Mutations in a minibinder designed against a peroxiredoxin

The target was the peroxiredoxin of Caldimonas thermodepolymerans.

Target sequence: MSQDPRELVVLVTRGTDHELSSVAFTIACGGITAGLKVTAFLTSAAVDLVRRNAADMAHVPPLDPLRQLMTDFMARGGTIIACPPCVKASGYTQADFIDGVEVAGASVIHEKFRNGAASLSF

Starting binder sequence: HHHHHHRSSSDDDDADAMGFLRNIFRELYRMMVEMMAQGEDPESIERQLREMLDQLGVDDEFARRLLDGVIEFYAERLARREQS

Modelled complex:
């Protein structure tokens, strides 16, 4: 049995204008480059990150623009999951989100932790 | 009259959930910005960031693997920007 984590869960809680949102997705992309299976779980203000056009102006140089980091993350096999109660509270539906985002409850994340996933919070 | 001393830190503190990795990431980011401003190429930047990790003694296998991945991601993105 491997003791080395093969999965990373990046917990993101901040909105588009917070530097840590861009840092979180930079680290998530790095995790994929390191060969990890990476899931970004969005709660609280971070649900807004996946709404169409919400992140278009978010840019923390010299990091890439936030939307580009997120789309590159998914294109490279990363998974973005938005917390259902937080999505409901925002008043948006999945049609309001960029393509590829999943809406799934925290039980999915808890199962990953039970299977040895590492976590980082932002 | 007295001159007010400011600590030159707008950083948060050391209490966040990823304190160790976050501090190292901030240093890597700062070094990257400086080397980019000096016009260094992406391969030189990658090499120097890896040397910093060695000097800091990052021995935890997972932490090093993740930080190596971030450095490689940076180097790849910088190389793409220089193509234009």
């Amino acid at each position: 049995m491997s003791q080395d984590p093969r999965e990373l869960v990046v917990l993101v809680t901040r909105g588009t204008d917070h530097e840590l949102s861009s840092v979180a997705f930079t680290i998530a992309c790095g995790g994929i480059t390191a060969g990890l299976k990476v899931t970004a779980f969005l709660t609280s203000a971070a649900v807004d990150l996946v709404r169409r056009n919400a992140a278009d102006m978010a840019h923390v140089p010299p990091l890439d623009p936030l939307r580009q980091l997120m789309t590159d993350f998914m294109a490279r096999g990363g998974t973005i999951i938005a917390c259902p109660p937080c999505v409901k509270a925002s008043g948006y539906t999945q049609a309001d989100f960029i393509d590829g985002v999943e809406v799934a409850g925290a039980s999915v994340i808890h199962e990953k932790f039970r299977n040895g996933a590492a976590s980082l919070s932002f | 009259h007295h001159h007010h001393h400011h600590r030159s830190s707008s950083d948060d503190d050391d209490a966040d959930a990823m304190g160790f990795l976050r501090n190292i990431f901030r240093e890597l980011y700062r070094m990257m910005v400086e080397m980019m401003a000096q016009g260094e190429d992406p391969e030189s930047i990658e090499r120097q960031l890896r040397e910093m990790l060695d000097q800091l003694g990052v021995d935890d296998e997972f932490a090093r693997r993740l930080l190596d991945g971030v450095i490689e991601f940076y180097a790849e993105r910088l190389a793409r920007r220089e193509q234009s």

Every structure and effect on binding described here was predicted by computation, and none was measured.

The first mutant was F62K. In the binder's third helix, F62 lay against target L8, L36 and A118. Against the starting design, the mutant lost on predicted affinity. It could not be placed reliably on the target, probably because a charged lysine is a poor substitute for a ring on this nonpolar patch.

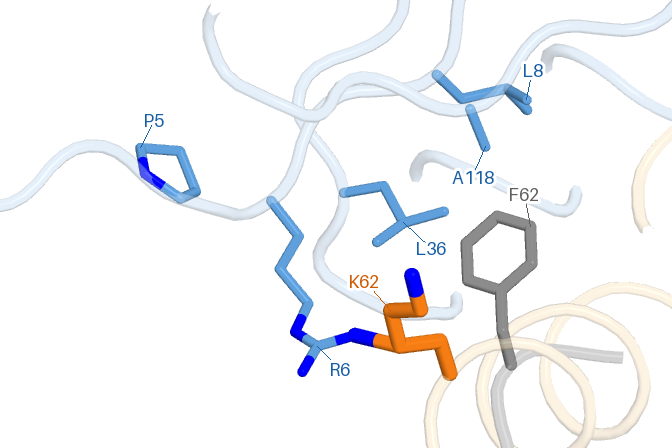
F62K near target L8, L36 and A118, with the old side chain in gray, the new one in orange and target residues in blue. The close-ups each come from a single predicted structure, whose polar contacts are dashed; the text follows the consensus of the predictions, so the two can differ.

F73L changed a ring in the same helix that rested on target T26, C29 and L69. After this mutation, the binder was predicted to hold the target more loosely than the starting design did. Its position became uncertain. Leucine is also hydrophobic, so the size or flatness of the ring may have mattered.

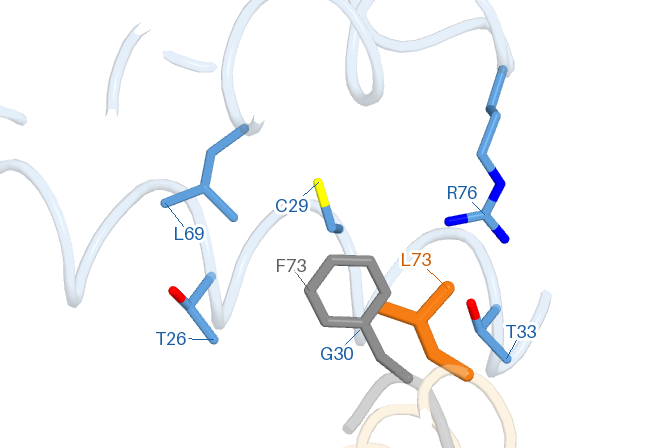
F73L near target T26, C29 and L69.

L21D+R22T+R65V+R77E altered the first and third helices together. Binder L21 touched target L120, and R22 touched target L20. R65 formed a salt bridge with target D4, hydrogen-bonded to the backbone of A34 and G35, and lay against L36, while R77 paired with target D64 and D72. Predicted binding was greatly reduced, and no dependable complex emerged. Acids beside a leucine and opposite aspartates were plausible causes, although no single mutation could be blamed.

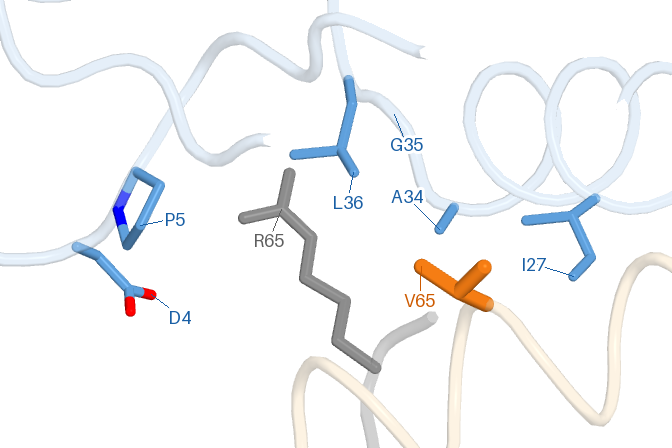
R65V, laid onto the earlier design's pose, near target D4, A34, G35 and L36.

R65L replaced only the arginine that reached target D4, A34, G35 and L36. According to the prediction, it made the binder no better or worse at holding the target, and it was not kept. The leucine simply leaned on target A34, which suggested that the arginine's polar bonds brought little net benefit.

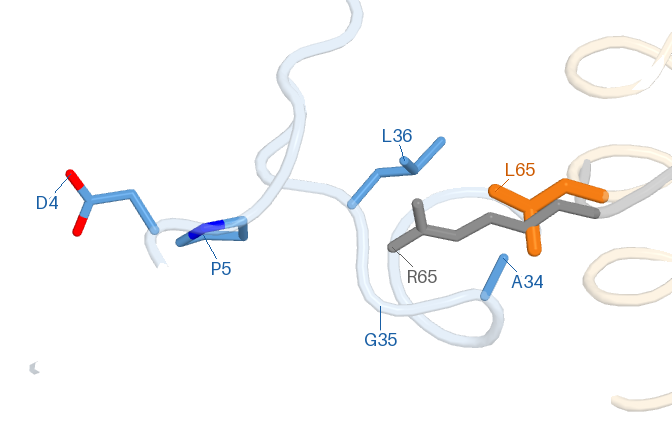
R65L near target D4, A34, G35 and L36.

R77D reversed the charge of the residue that bridged to target D64 and D72. With it in place, predicted binding fell sharply. The binder had no trustworthy placement, consistent with repulsion between the new aspartate and the target's acids.

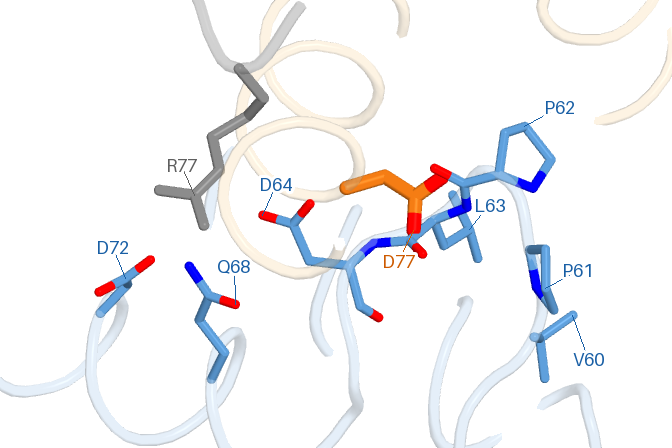
R77D, laid onto the earlier design's pose, near target D64 and D72.

In L21F+R26E+R65Y+L66V, binder L21 had touched target L120, R26 had grazed E19, R65 had bonded to D4, A34 and G35, and L66 had rested on L8 and I27. Against the starting design, still the best so far, this mutant lost on computed affinity. Its binding mode was unresolved. The shorter valine may have left a gap over the target's nonpolar residues, but the mutations could not be separated.

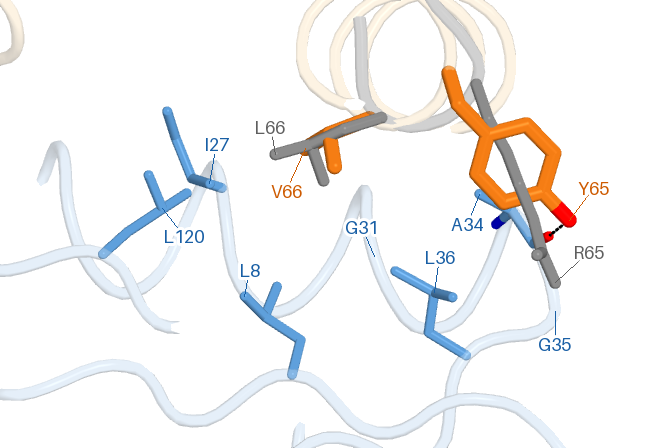
R65Y and L66V near target L8, I27, A34 and L36.

G69S added a side chain where the third helix passed lightly over target G30, T33 and A34. The binder was then expected to hold the target more loosely, and the model could not settle on a complex. Glycine may have allowed a close approach between helices that even serine obstructed.

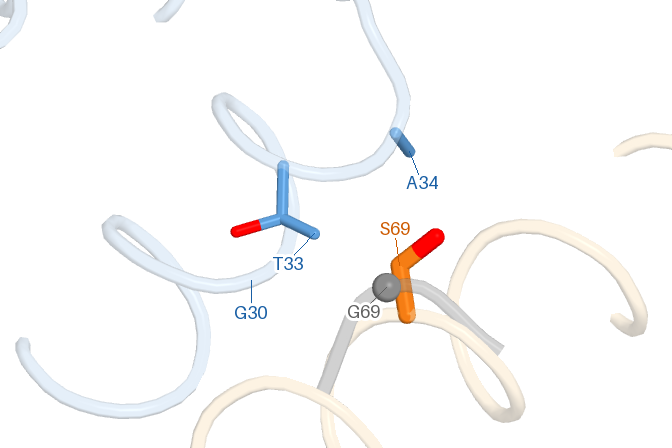
G69S near target G30, T33 and A34.

R77M put an uncharged side chain in place of the arginine paired with target D64 and D72. Predicted binding improved, and the mutant became the best design so far. The methionine lay along target L63 and D64, while binder R80 took up a salt bridge with D64. The position therefore seemed to need no positive charge, and to gain from nonpolar contact when a neighbor could pair with the acid.

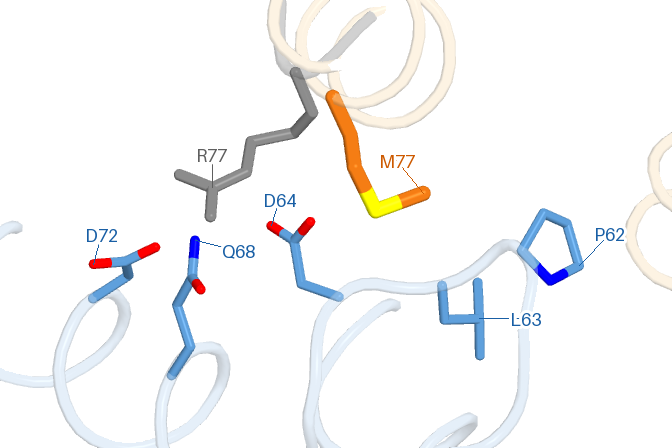
R77M near target L63, D64 and D72.

F25V+M36R+L66R+E72V was built on that design. Binder F25 covered target V23, T26 and I27, M36 touched P62, L66 touched L8, and E72 touched T33. According to the prediction, the mutant was far worse at holding the target, and its orientation was undetermined. Shrinking the ring and bringing arginines onto nonpolar surfaces could each have contributed.

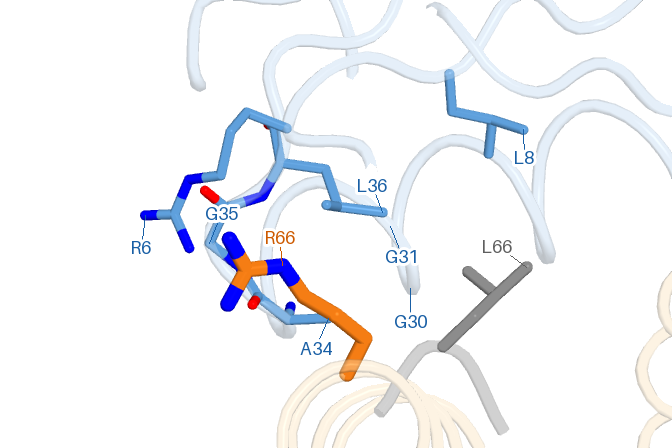
L66R, laid onto the earlier design's pose, near target R6, L8 and L36.

G69T+V70T+E76T+L78F lay wholly in the third helix. Binder G69 skimmed target G30, T33 and A34, V70 rested on I27, E76 brushed T33, and L78 had no lasting contact. With these mutations in place, computed binding fell steeply, leaving no credible arrangement. Crowding at position 69 would agree with the serine result, though threonines also favor helices poorly and the cause was not isolated.

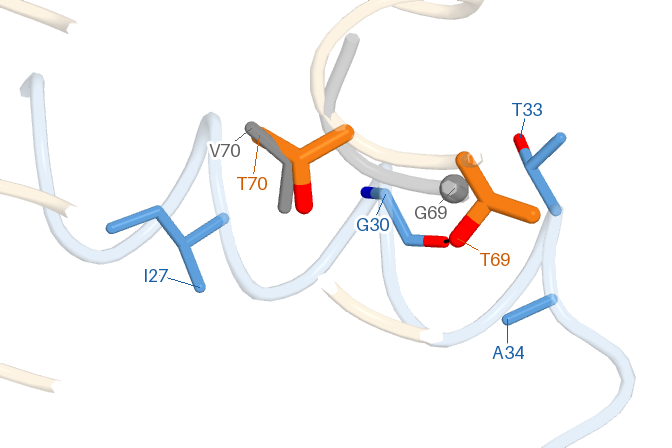
G69T and V70T near target I27, G30, T33 and A34.

Y74L replaced a third-helix tyrosine that lay against target T26 and L63. Against the best design so far, the mutant won on predicted affinity by a wide margin and was carried forward. The leucine made only glancing contact with the same residues, so the contacts did not explain the gain. The smaller side chain may have let the surrounding helix sit more comfortably.

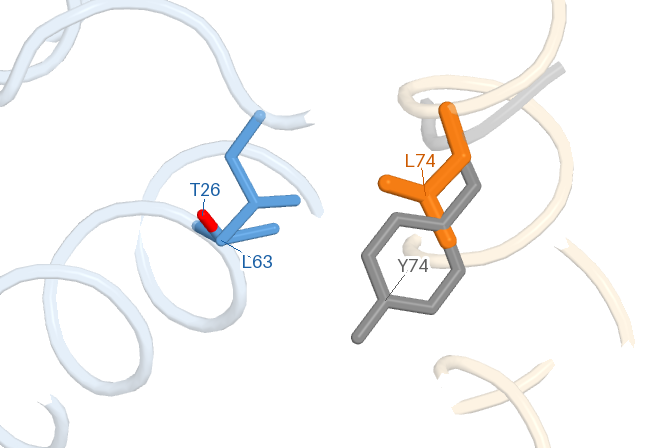
Y74L near target T26 and L63.

R65L was then made in this new background, where R65 still bonded to target D4 and the A34 backbone but also sat near the like charge of target R6. After the mutation, the binder was predicted to hold the target more tightly, and the leucine was retained. It rested on target A34, while binder F62 lost a contact with target P5. Relief of repulsion from R6 could explain why a previously neutral mutation now helped.

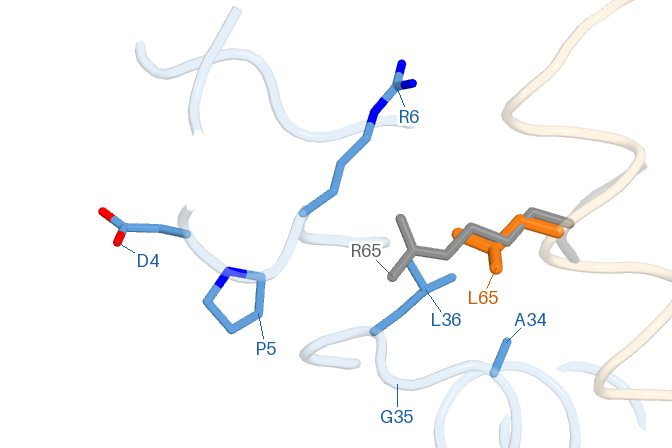
R65L near target D4, R6 and A34.

D11P+R22Q+F73Y+R81Q came next. Binder D11 had no stable contact, and R22 touched target F122 while lying near the positive R14. F73 rested on target T26, C29 and L69, and R81 touched P62 and hydrogen-bonded to its backbone. Predicted binding improved, and all four mutations were kept. P11 stayed clear of the target, while Q22 kept the F122 contact and bonded to the backbone of target S121. Y73 preserved the ring's contacts, reached target R76 and hydrogen-bonded to D72. Q81 bonded to both the P62 backbone and D64. New hydrogen bonds and less repulsion were likely contributors, but their shares were unknown.

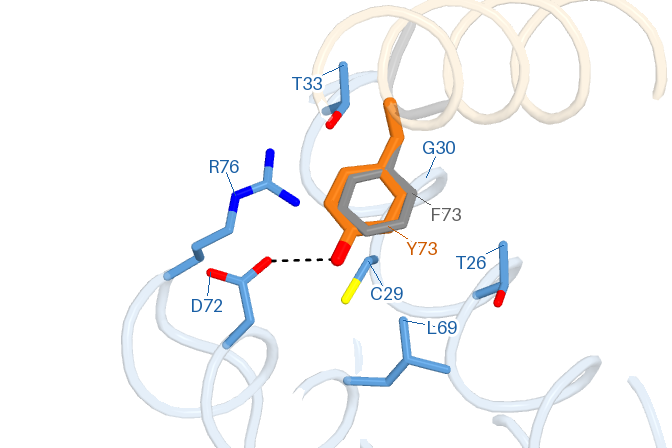
F73Y near target T26, C29, L69, D72 and R76.

Y29F removed the hydroxyl from a first-helix tyrosine that lay along the target loop from V60 to L63 and bonded to the P61 backbone. According to the prediction, this made the binder worse at holding the target. The phenylalanine touched only P62 and L63, suggesting that the hydroxyl had anchored the ring along the loop.

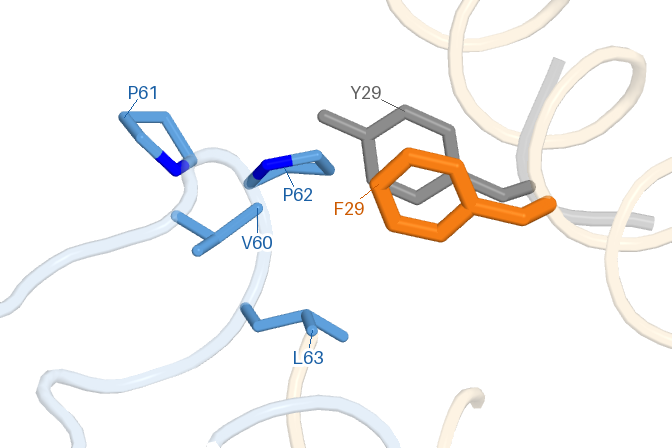
Y29F near target V60, P61, P62 and L63.

M18K changed a first-helix methionine resting on target L120 and S121. With it in place, predicted binding stayed level, and the methionine was retained. The lysine only brushed S121, so the lost contact appeared to count for little.

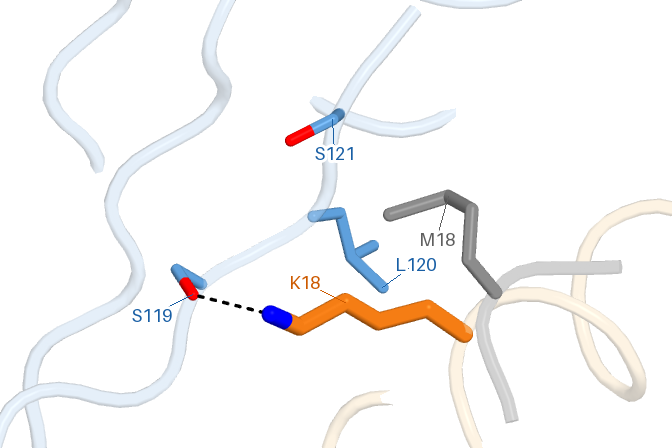
M18K near target S119, L120 and S121.

Q22N shortened the glutamine that touched target F122 and bonded to the S121 backbone. Against the best design so far, the mutant lost on modelled affinity. The asparagine made faint contact with target L20 and F122 and no longer formed the hydrogen bond, presumably because its amide fell short.

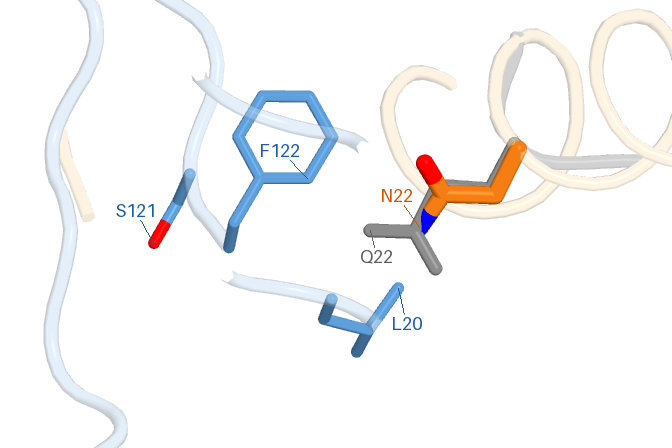
Q22N near target L20, S121 and F122.

D13A removed a first-helix charge that had no regular contact with the target. Afterwards, the binder was expected to hold on about as tightly as the best design so far, which remained unchanged. The alanine was likewise outside the interface, probably explaining the tie.

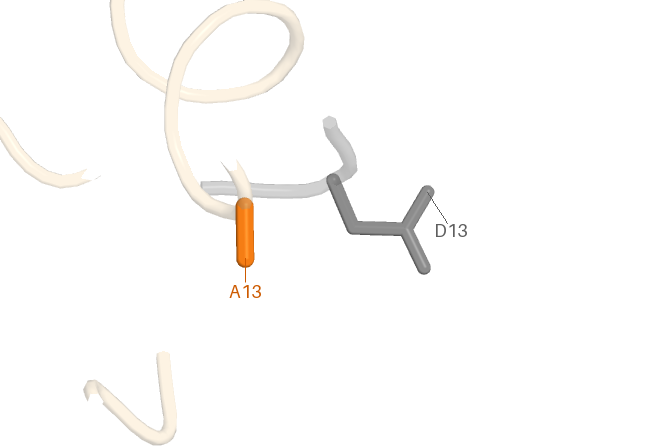
D13A, with the old binder laid onto the new pose and no target residue close enough to be drawn.

S9A altered a loop serine with no persistent target contact. Predicted binding was essentially unchanged, and the mutation was not adopted. The alanine found no partner either, as would be expected away from the interface.

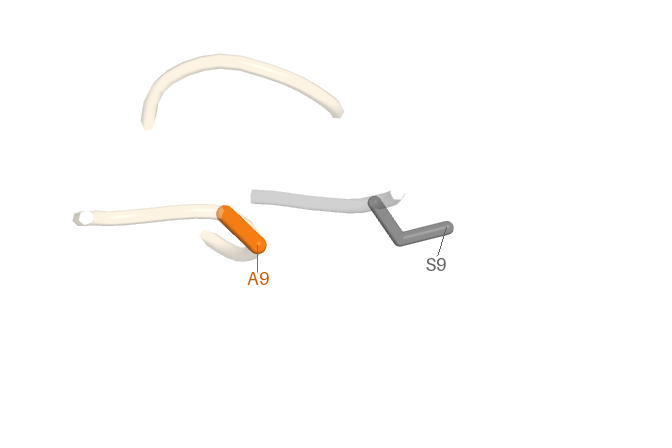
S9A, with the old binder laid onto the new pose and no target residue near enough to be shown.

L21F enlarged the first-helix residue that touched target L120. According to the prediction, it made the binder no better or worse at holding the target, and the leucine stayed. The ring met the same L120, so either hydrophobic side chain appeared adequate.

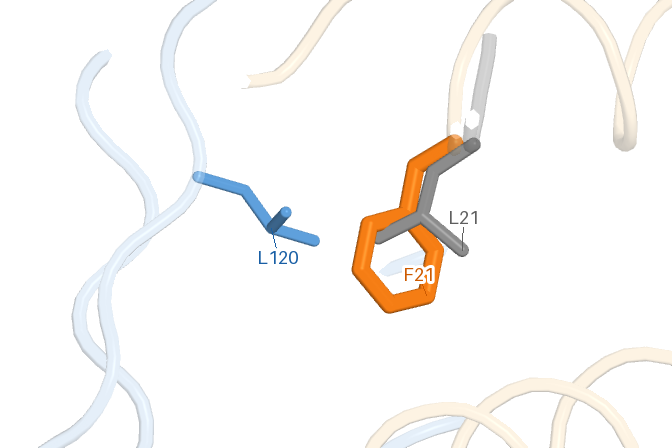
L21F near target L120.

The best design overall was thus D11P+R22Q+R65L+F73Y+Y74L+R77M+R81Q. Its interface was modelled with confidence, and its predicted binding was far better than that of the starting design.

Final binder sequence: HHHHHHRSSSPDDDADAMGFLQNIFRELYRMMVEMMAQGEDPESIERQLREMLDQLGVDDEFARLLLDGVIEYLAEMLARQEQS

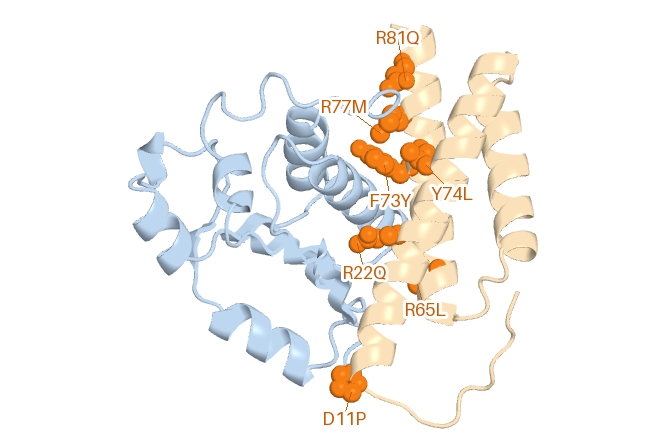
The whole final complex, with the target in pale blue, the binder in pale orange and the side chains that differ from the start as orange spheres.

Taken together, the predictions favored a largely nonpolar binder face with well-placed hydrogen bonds. Binder F62 covered target L36 and A118, and an aromatic residue at 73 covered T26, C29 and L69. Binder F25, L66 and V70 gathered around target I27, although these were only mutated in groups. Glycine was preferred at 69, opposite the target helix bearing G30 and A34, as were leucine at 74, methionine at 77 and, once those were present, leucine at 65. Among the polar contacts, the predictions favored tyrosine at 29 for the target's P61 backbone and glutamine over asparagine at 22 for the S121 backbone, with binder R80 and Q81 engaging target D64. Binder positions 9, 13, 18 and 21 tolerated the single mutations tried. The predictions argued against an acid at 77, lysine at 62, added bulk at 69 and loss of the ring at 73, and more tentatively against positive charges near target R6 and R14.